This site on ribosome recycling factor from Buchnera aphidicola is an exposed helical surface where a few isoleucines lie among lysines, arginines and glutamates. A binder has to cover the nonpolar groups while accommodating flexible, charged neighbours that water already solvates well. All structures and outcomes described here came from computation, and none was measured.

Target sequence: MIKNIEIEAEKKMKNCIENFSQSINKLRMNRASPDLLKDIFINYYGKKMTLGSISNIVVEDSRTLRINTFDSNINTEVEKVIMNSNLGLNPISIGKTIKVPIPSLTEERRLSIIKILQKMAEKSKISVRIIRRHTNEIIKNLYKEKKISQNEEKKLQNSIQLLTNVYIKNIDSKMKIKIRELQEF

Starting minibinder, 68 residues: SKEEEIIEALEEAIEVINKLMETGDPEKKDELLTKLYGLKKQIEALTDGEADEDEKKVLELAEDYMNQ

Predicted complex (target, then binder):
């Protein structure tokens, strides 16, 4: 019973940090990576396909991607979709190859991304603290129902507080690492 | 209990905010914003002007999304 309460609370807190990690990985760092473009959908002869499935996307240098489609007849459509993707990219066709210059982050844009990251971290920390509140209410009800002793209630509450502290620190650590990455651009 | 009602409202508000972050559909977004407004009012009523730090932060997040 006591072990199940801690296991379920930690499972929920792990989901919070996993969701936070996924959210911060979606924040665009304007660095050349195939991940910027590979999931963009292209209309390939009436079929909706990802760019990564119909092309070879290569990092030419830190600020340039090179796209070699398996069928150069679609290169115009690929350029159009990339331009309309709201990533601020201006692809250039050179022969049968598409080059995508990646603009550097301005200081203003970097600060804007950091603000968004900080809000995401705060939301995730709030979610962890709400899980603690919910778990503590469950523990309190078990004590009222005489299913656990007062000592067991205090021990569980202390364990849940320690878990909360660990996951709050983990969210802060992930945020600080991402901020450092943004500052290196 | 009142605490349980507050917790459920806070949990639902965070879930709605998460869905707002993921959706681009204007009709779904309007539906979610309407729900978030209702949850904000529910939390305000349950806390009766004595919201704690976490409750205030959830209300602030909700207001930020409704003002976008």
């Amino acid at each position: 019973m006591i072990k199940n309460i801690e296991i379920e609370a930690e499972k929920k807190m792990k989901n919070c940090i996993e969701n936070f990690s996924q959210s911060i990985n979606k924040l665009r760092m304007n660095r050349a990576s195939p991940d910027l473009l590979k999931d963009i959908f292209i209309n390939y002869y009436g079929k909706k396909m990802t760019l990564g499935s119909i092309s070879n996307i290569v990092v030419e240098d830190s600020r340039t991607l090179r796209i070699n489609t398996f069928d150069s007849n679609i290169n115009t459509e690929v350029e159009k979709v990339i331009m309309n993707s709201n990533l601020g990219l201006n692809p250039i066709s050179i022969g049968k190859t598409i080059k995508v210059p990646i603009p550097s982050l301005t200081e203003e844009r970097r600060l804007s991304i950091i603000k968004i990251l900080q809000k995401m971290a705060e939301k995730s920390k709030i979610s962890v603290r709400i899980i603690r509140r919910h778990t503590n209410e469950i523990i309190k009800n078990l004590y009222k129902e005489k299913k656990i002793s007062q000592n067991e209630e205090k021990k569980l509450q202390n364990s849940i507080q320690l878990l909360t502290n660990v996951y709050i620190k983990n969210i802060d650590s992930k945020m600080k690492i991402k901020i450092r990455e943004l500052q290196e651009f | 209990s009142k605490e349980e009602e507050i917790i459920e409202a806070l949990e639902e508000a965070i879930e709605v905010i998460n869905k707002l972050m993921e959706t681009g559909d204007p009709e779904k977004k309007d539906e979610l914003l309407t729900k978030l407004y209702g949850l904000k009012k529910q939390i305000e009523a349950l806390t009766d002007g004595e919201a704690d730090e976490d409750e205030k932060k959830v209300l602030e997040l909700a207001e930020d999304y409704m003002n976008q």

The binder met the target mainly through helices 1 and 3. Each candidate was built on and compared with the template, meaning the best design so far. Residues numbered above 100 are the target's, and the rest are the binder's unless stated otherwise.

## Candidate 1

As far as predicted binding went, N18Y with D54A and K57M was highly detrimental. On helix 1, N18 had hydrogen-bonded to K123, while on helix 3, D54 and K57 had formed salt bridges with R129 and E122. The candidate could not be placed reliably, perhaps because all these polar links were disturbed together.

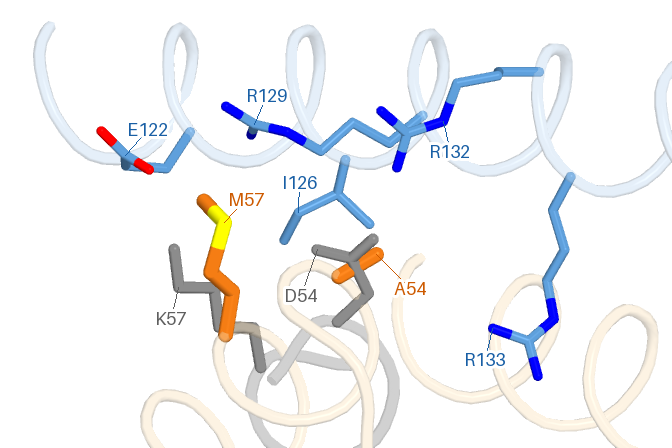
K57M and D54A near target E122, I126 and R129, with old side chains gray, new ones orange and target residues blue. Throughout, dashed lines are the polar contacts of just the one model drawn; the description keeps to bonds found in a majority of the models.

## Candidate 2

I7S moved predicted affinity down. I7, on helix 1, had rested against R133 and H134, whereas serine reached only H134, and neighbouring contacts shifted. A small polar group probably covered this patch less well.

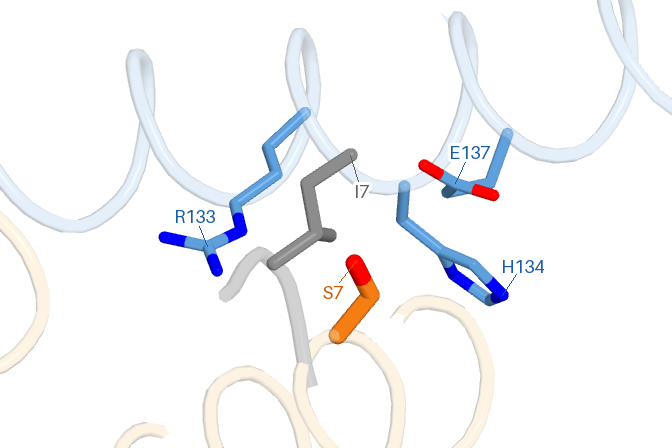
I7S beside target R133, H134 and E137.

## Candidate 3

What E55D did to modelled binding was reduce it. This helix 3 position kept its salt bridge with R133, although K57 no longer lay against E122, and I14 and N18 settled against K123. The shorter acid may have required a less favorable fit.

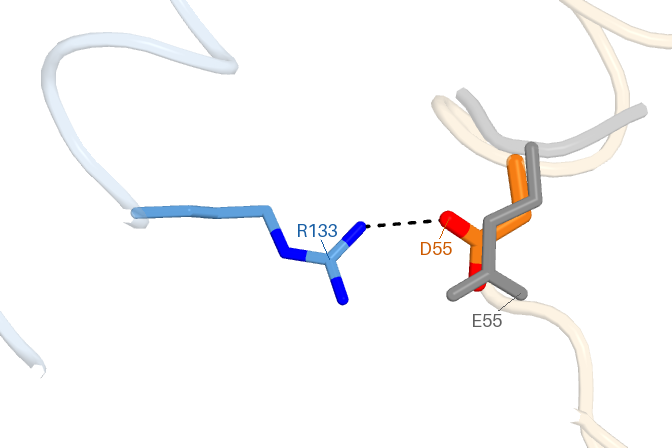
E55D beside target R133.

## Candidate 4

For I14S, M21F and E55D together, expected binding was far weaker than the template's. On helix 1, I14 had grazed the surface around I126, and M21 had leaned on M120 and K123. No dependable pose emerged. Since E55D alone cost less, the helix 1 changes probably added to the loss.

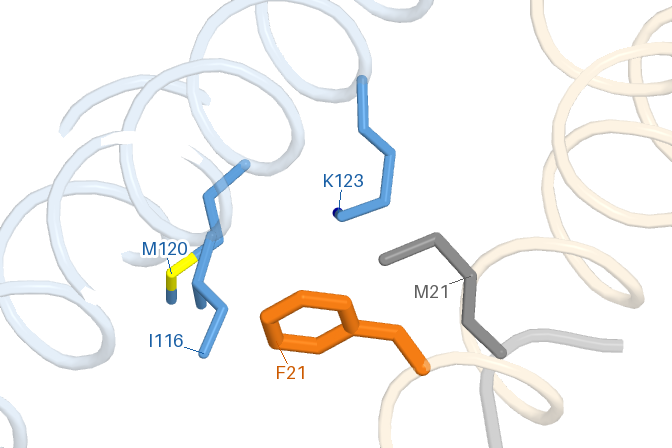
M21F near target I116, M120 and K123.

## Candidate 5

The E50N candidate was predicted to bind better and became the template. Neither side chain at this loop position made lasting contact with the target, so the contacts did not explain the gain.

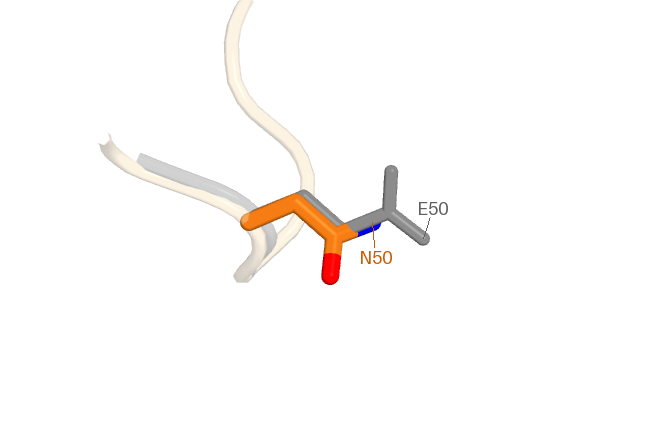
E50N, with no target residue near enough to draw.

## Candidate 6

For computed binding, the combination of I7F, E11A and M21V was very harmful, leaving no reliable pose. I7 had fitted against R133, H134 and E137, E11 had covered I130 and hydrogen-bonded to H134, and M21 had met M120 and K123. Crowding by phenylalanine and alanine's inability to reach H134 were both plausible causes.

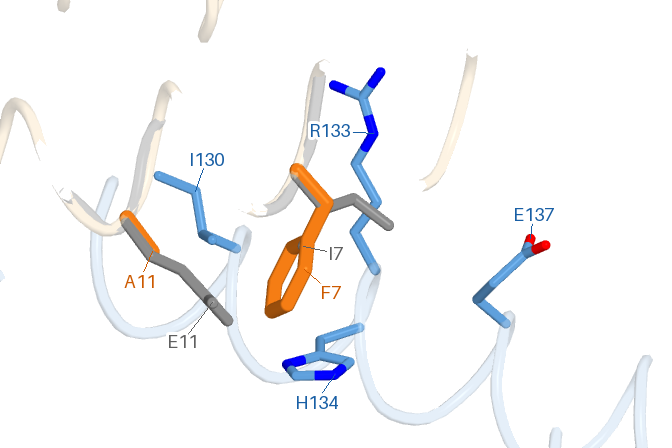
I7F and E11A overlaid on the template's pose, near target I130, R133 and H134.

## Candidate 7

E11R sent predicted affinity sharply down. Glutamate had lain against I130 and H134 and hydrogen-bonded to the histidine, but arginine only brushed I130. Reversing the charge beside this largely basic surface probably compounded the lost contacts.

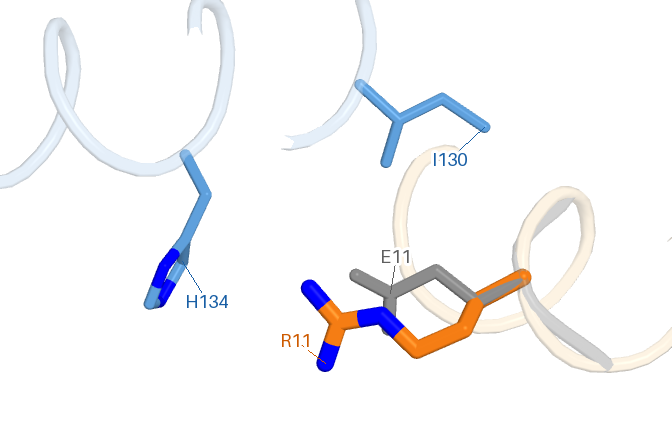
E11R near target I130 and H134, with the old binder overlaid on the new pose.

## Candidate 8

The effect of S1D, E4D and I6V was to reduce modelled binding greatly. Shortening E4 removed its hydrogen bond to N141 and its packing with E137 but kept the like charges close. D1 put another acid near E137, while position 6 still only skimmed R133. The binder's N-terminal end had apparently traded contact for repulsion.

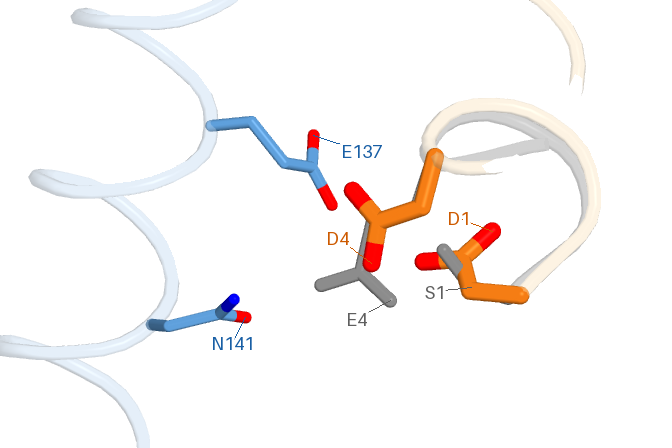
E4D and S1D near target E137 and N141.

## Candidate 9

With I7H, N18Q and D64Q, expected binding fell far below the template's. The changes put a polar ring against R133 and H134 in the template's geometry, lengthened the amide that had bonded to K123, and neutralized the helix 3 partner of K119. The pose was uncertain, and their effects could not be separated.

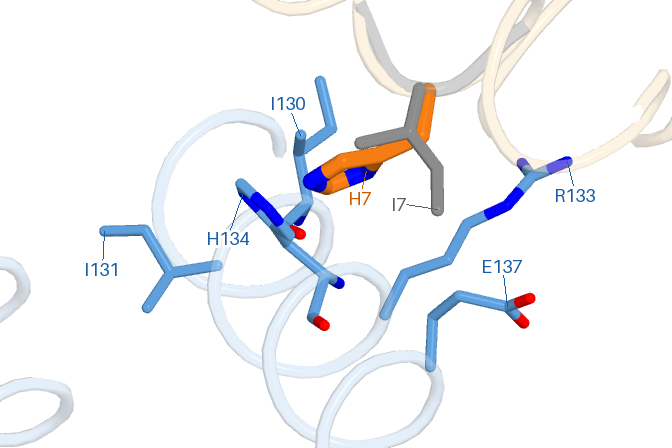
I7H overlaid on the template's pose, near target I130, R133, H134 and E137.

## Candidate 10

The candidate carrying E3N, E4D and D54A was predicted to bind much worse and had no trustworthy pose. E3 and D54 had paired with R133 and R129, and E4 had reached N141. Removing acids from beside both arginines probably weakened the anchoring of both helices.

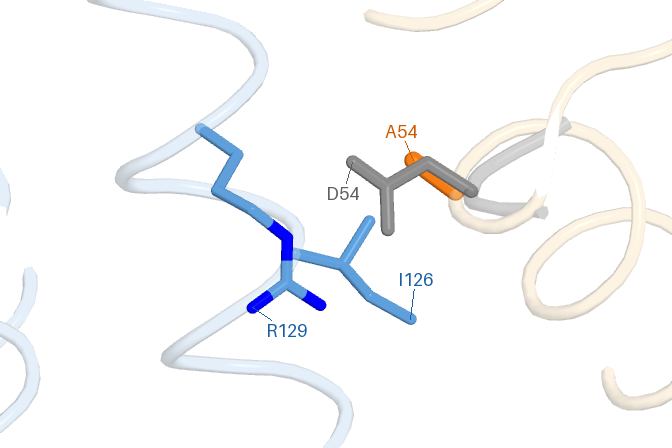
D54A overlaid on the template's pose, near target I126 and R129.

## Candidate 11

In terms of predicted binding, I17L with K28R and L61F was beneficial, and all three were carried forward. On helix 3, L61 had contacted only K123, whereas phenylalanine spanned K119, E122 and K123, presumably along their hydrocarbon stems. L17 stayed marginal and R28, on helix 2, had no lasting target contact. Elsewhere, D54 gained contact with I126 and K57 lost its salt bridge to E122. The ring was the likeliest contributor but was never tested alone.

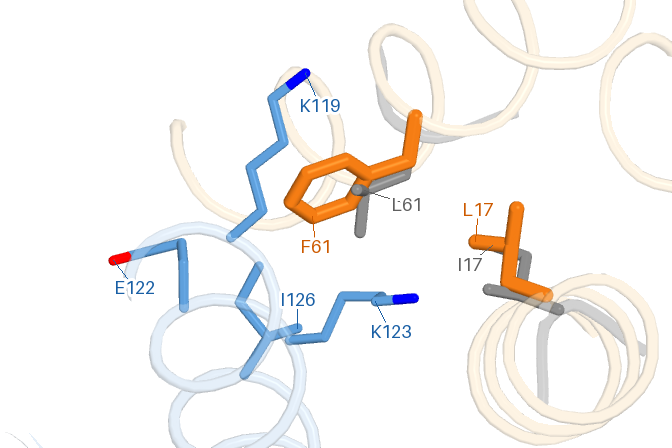
L61F and I17L near target K119, E122, K123 and I126.

## Candidate 12

E3H, I6T and E11D brought computed affinity steeply down. H3 lacked the salt bridge to R133, T6 lost a faint contact with it, and D11 gave up the H134 hydrogen bond and scarcely reached I130. The return of the bridge between K57 and E122 apparently could not compensate.

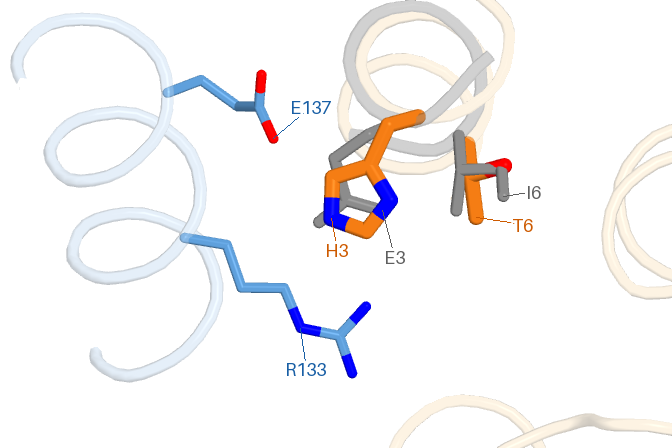
E3H and I6T near target R133 and E137.

## Candidate 13

What E12Q, M21A and D64E did to modelled binding was improve it, giving a new template. D64 had only grazed K119 in the preceding template, but the longer glutamate formed a salt bridge. A21 gave up the contact with M120, and position 12 stayed outside the interface. The extra reach at 64 may have driven the gain, although no candidate isolated it.

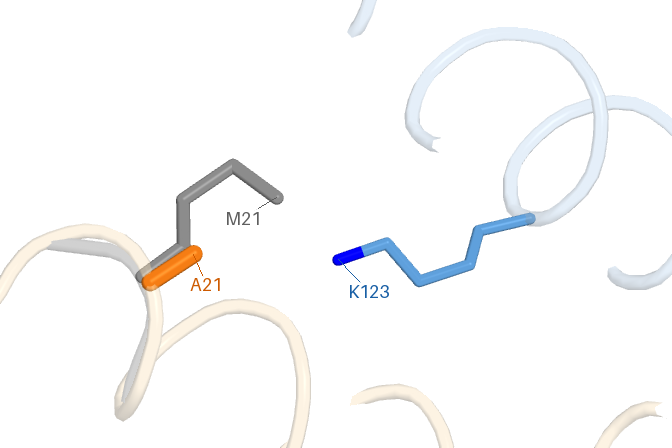
M21A near target K123, with the old binder overlaid on the new pose.

## Candidate 14

For E11Q, G24D and M66L, expected binding was on par with the template's, and the changes were not kept. Positions 24 and 66 had no stable target contacts. E11 no longer bonded to H134 in this template, and glutamine preserved its contact with I130, suggesting that length and shape mattered more than negative charge.

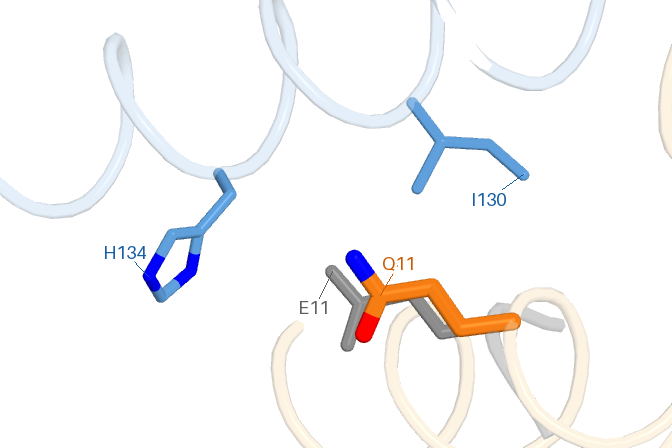
E11Q near target I130 and H134.

## Candidate 15

The candidate with I7S, V58Q and E64D was predicted to bind far worse and could not be placed with confidence. I7 had covered R133 and H134, V58 on helix 3 had covered I126, and E64 had paired with K119. I7S had already hurt alone, and a polar group at 58 and a shorter acid at 64 may have deepened the loss.

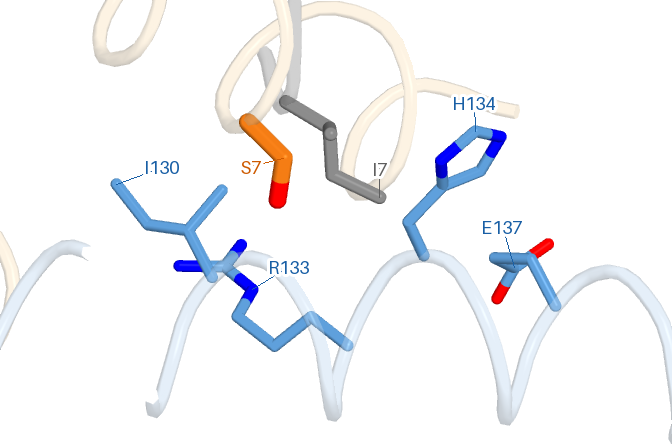
I7S overlaid on the template's pose, near target I130, R133, H134 and E137.

## Candidate 16

As far as computed binding went, I6V with D54S and F61T was strongly detrimental, and the pose was unresolved. I6 had been peripheral, but D54 had engaged I126 and R129, and F61 had stretched from K119 to K123. Losing both the charge and the ring probably loosened helix 3.

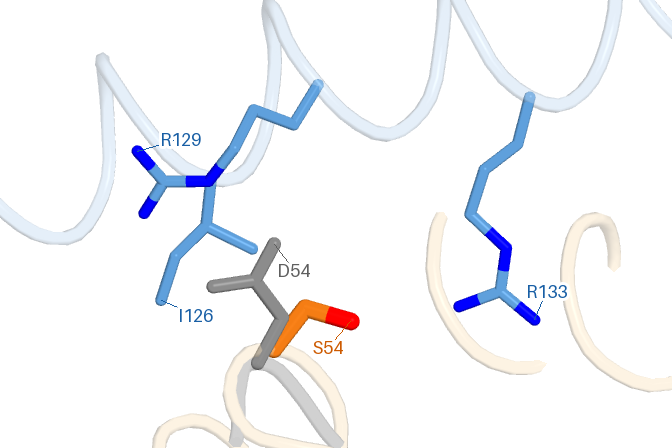
D54S overlaid on the template's pose, near target I126, R129 and R133.

## Candidate 17

M66L left predicted affinity essentially flat and was not kept. Neither side chain at this helix 3 position engaged the target consistently.

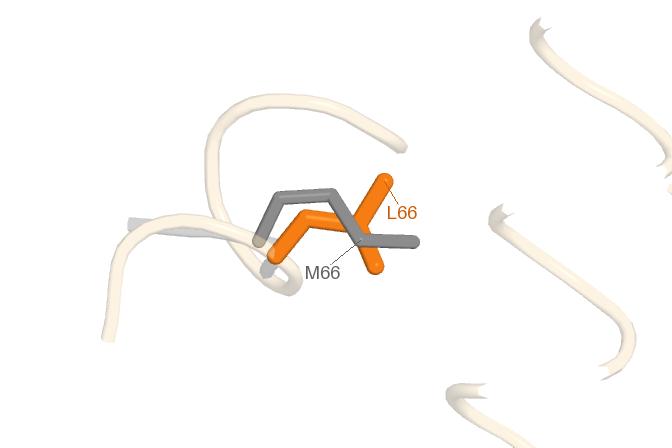
M66L, with no target residue near enough to draw.

## The final design

Candidate 13 was the best overall, with far better predicted binding than the start and a confidently modelled interface. It carried E12Q, I17L, M21A, K28R, E50N, L61F and D64E.

Final sequence: SKEEEIIEALEQAIEVLNKLAETGDPERKDELLTKLYGLKKQIEALTDGNADEDEKKVLEFAEEYMNQ

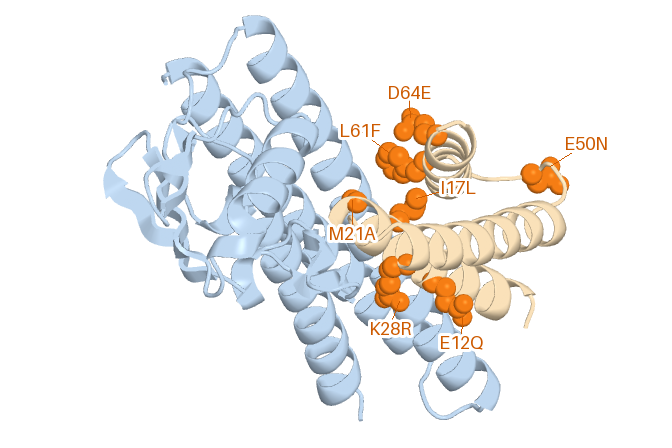
The final complex, with the target pale blue, the binder pale orange and side chains that differ from the start as orange spheres.

## What this target wants

The predictions favored a nonpolar centre, with I7 against R133 and H134, L10 on I130, V58 on I126 and an aromatic ring at 61 across K119, E122 and K123. Beside it, I14 and the amide of N18 met K123, and glutamate or glutamine at 11 covered I130.

Around that centre they favored acids able to reach the target's bases: E3, D52 and E55 for R133, D54 for R129, E64 for K119 and D25 for target K48. The clearest changes to avoid, each tested alone, were serine at 7, arginine at 11 and the shorter aspartate at 55. Combinations that removed the acid at 3 or 54, or shortened E4 while adding negative charge near E137, were also predicted to bind much worse.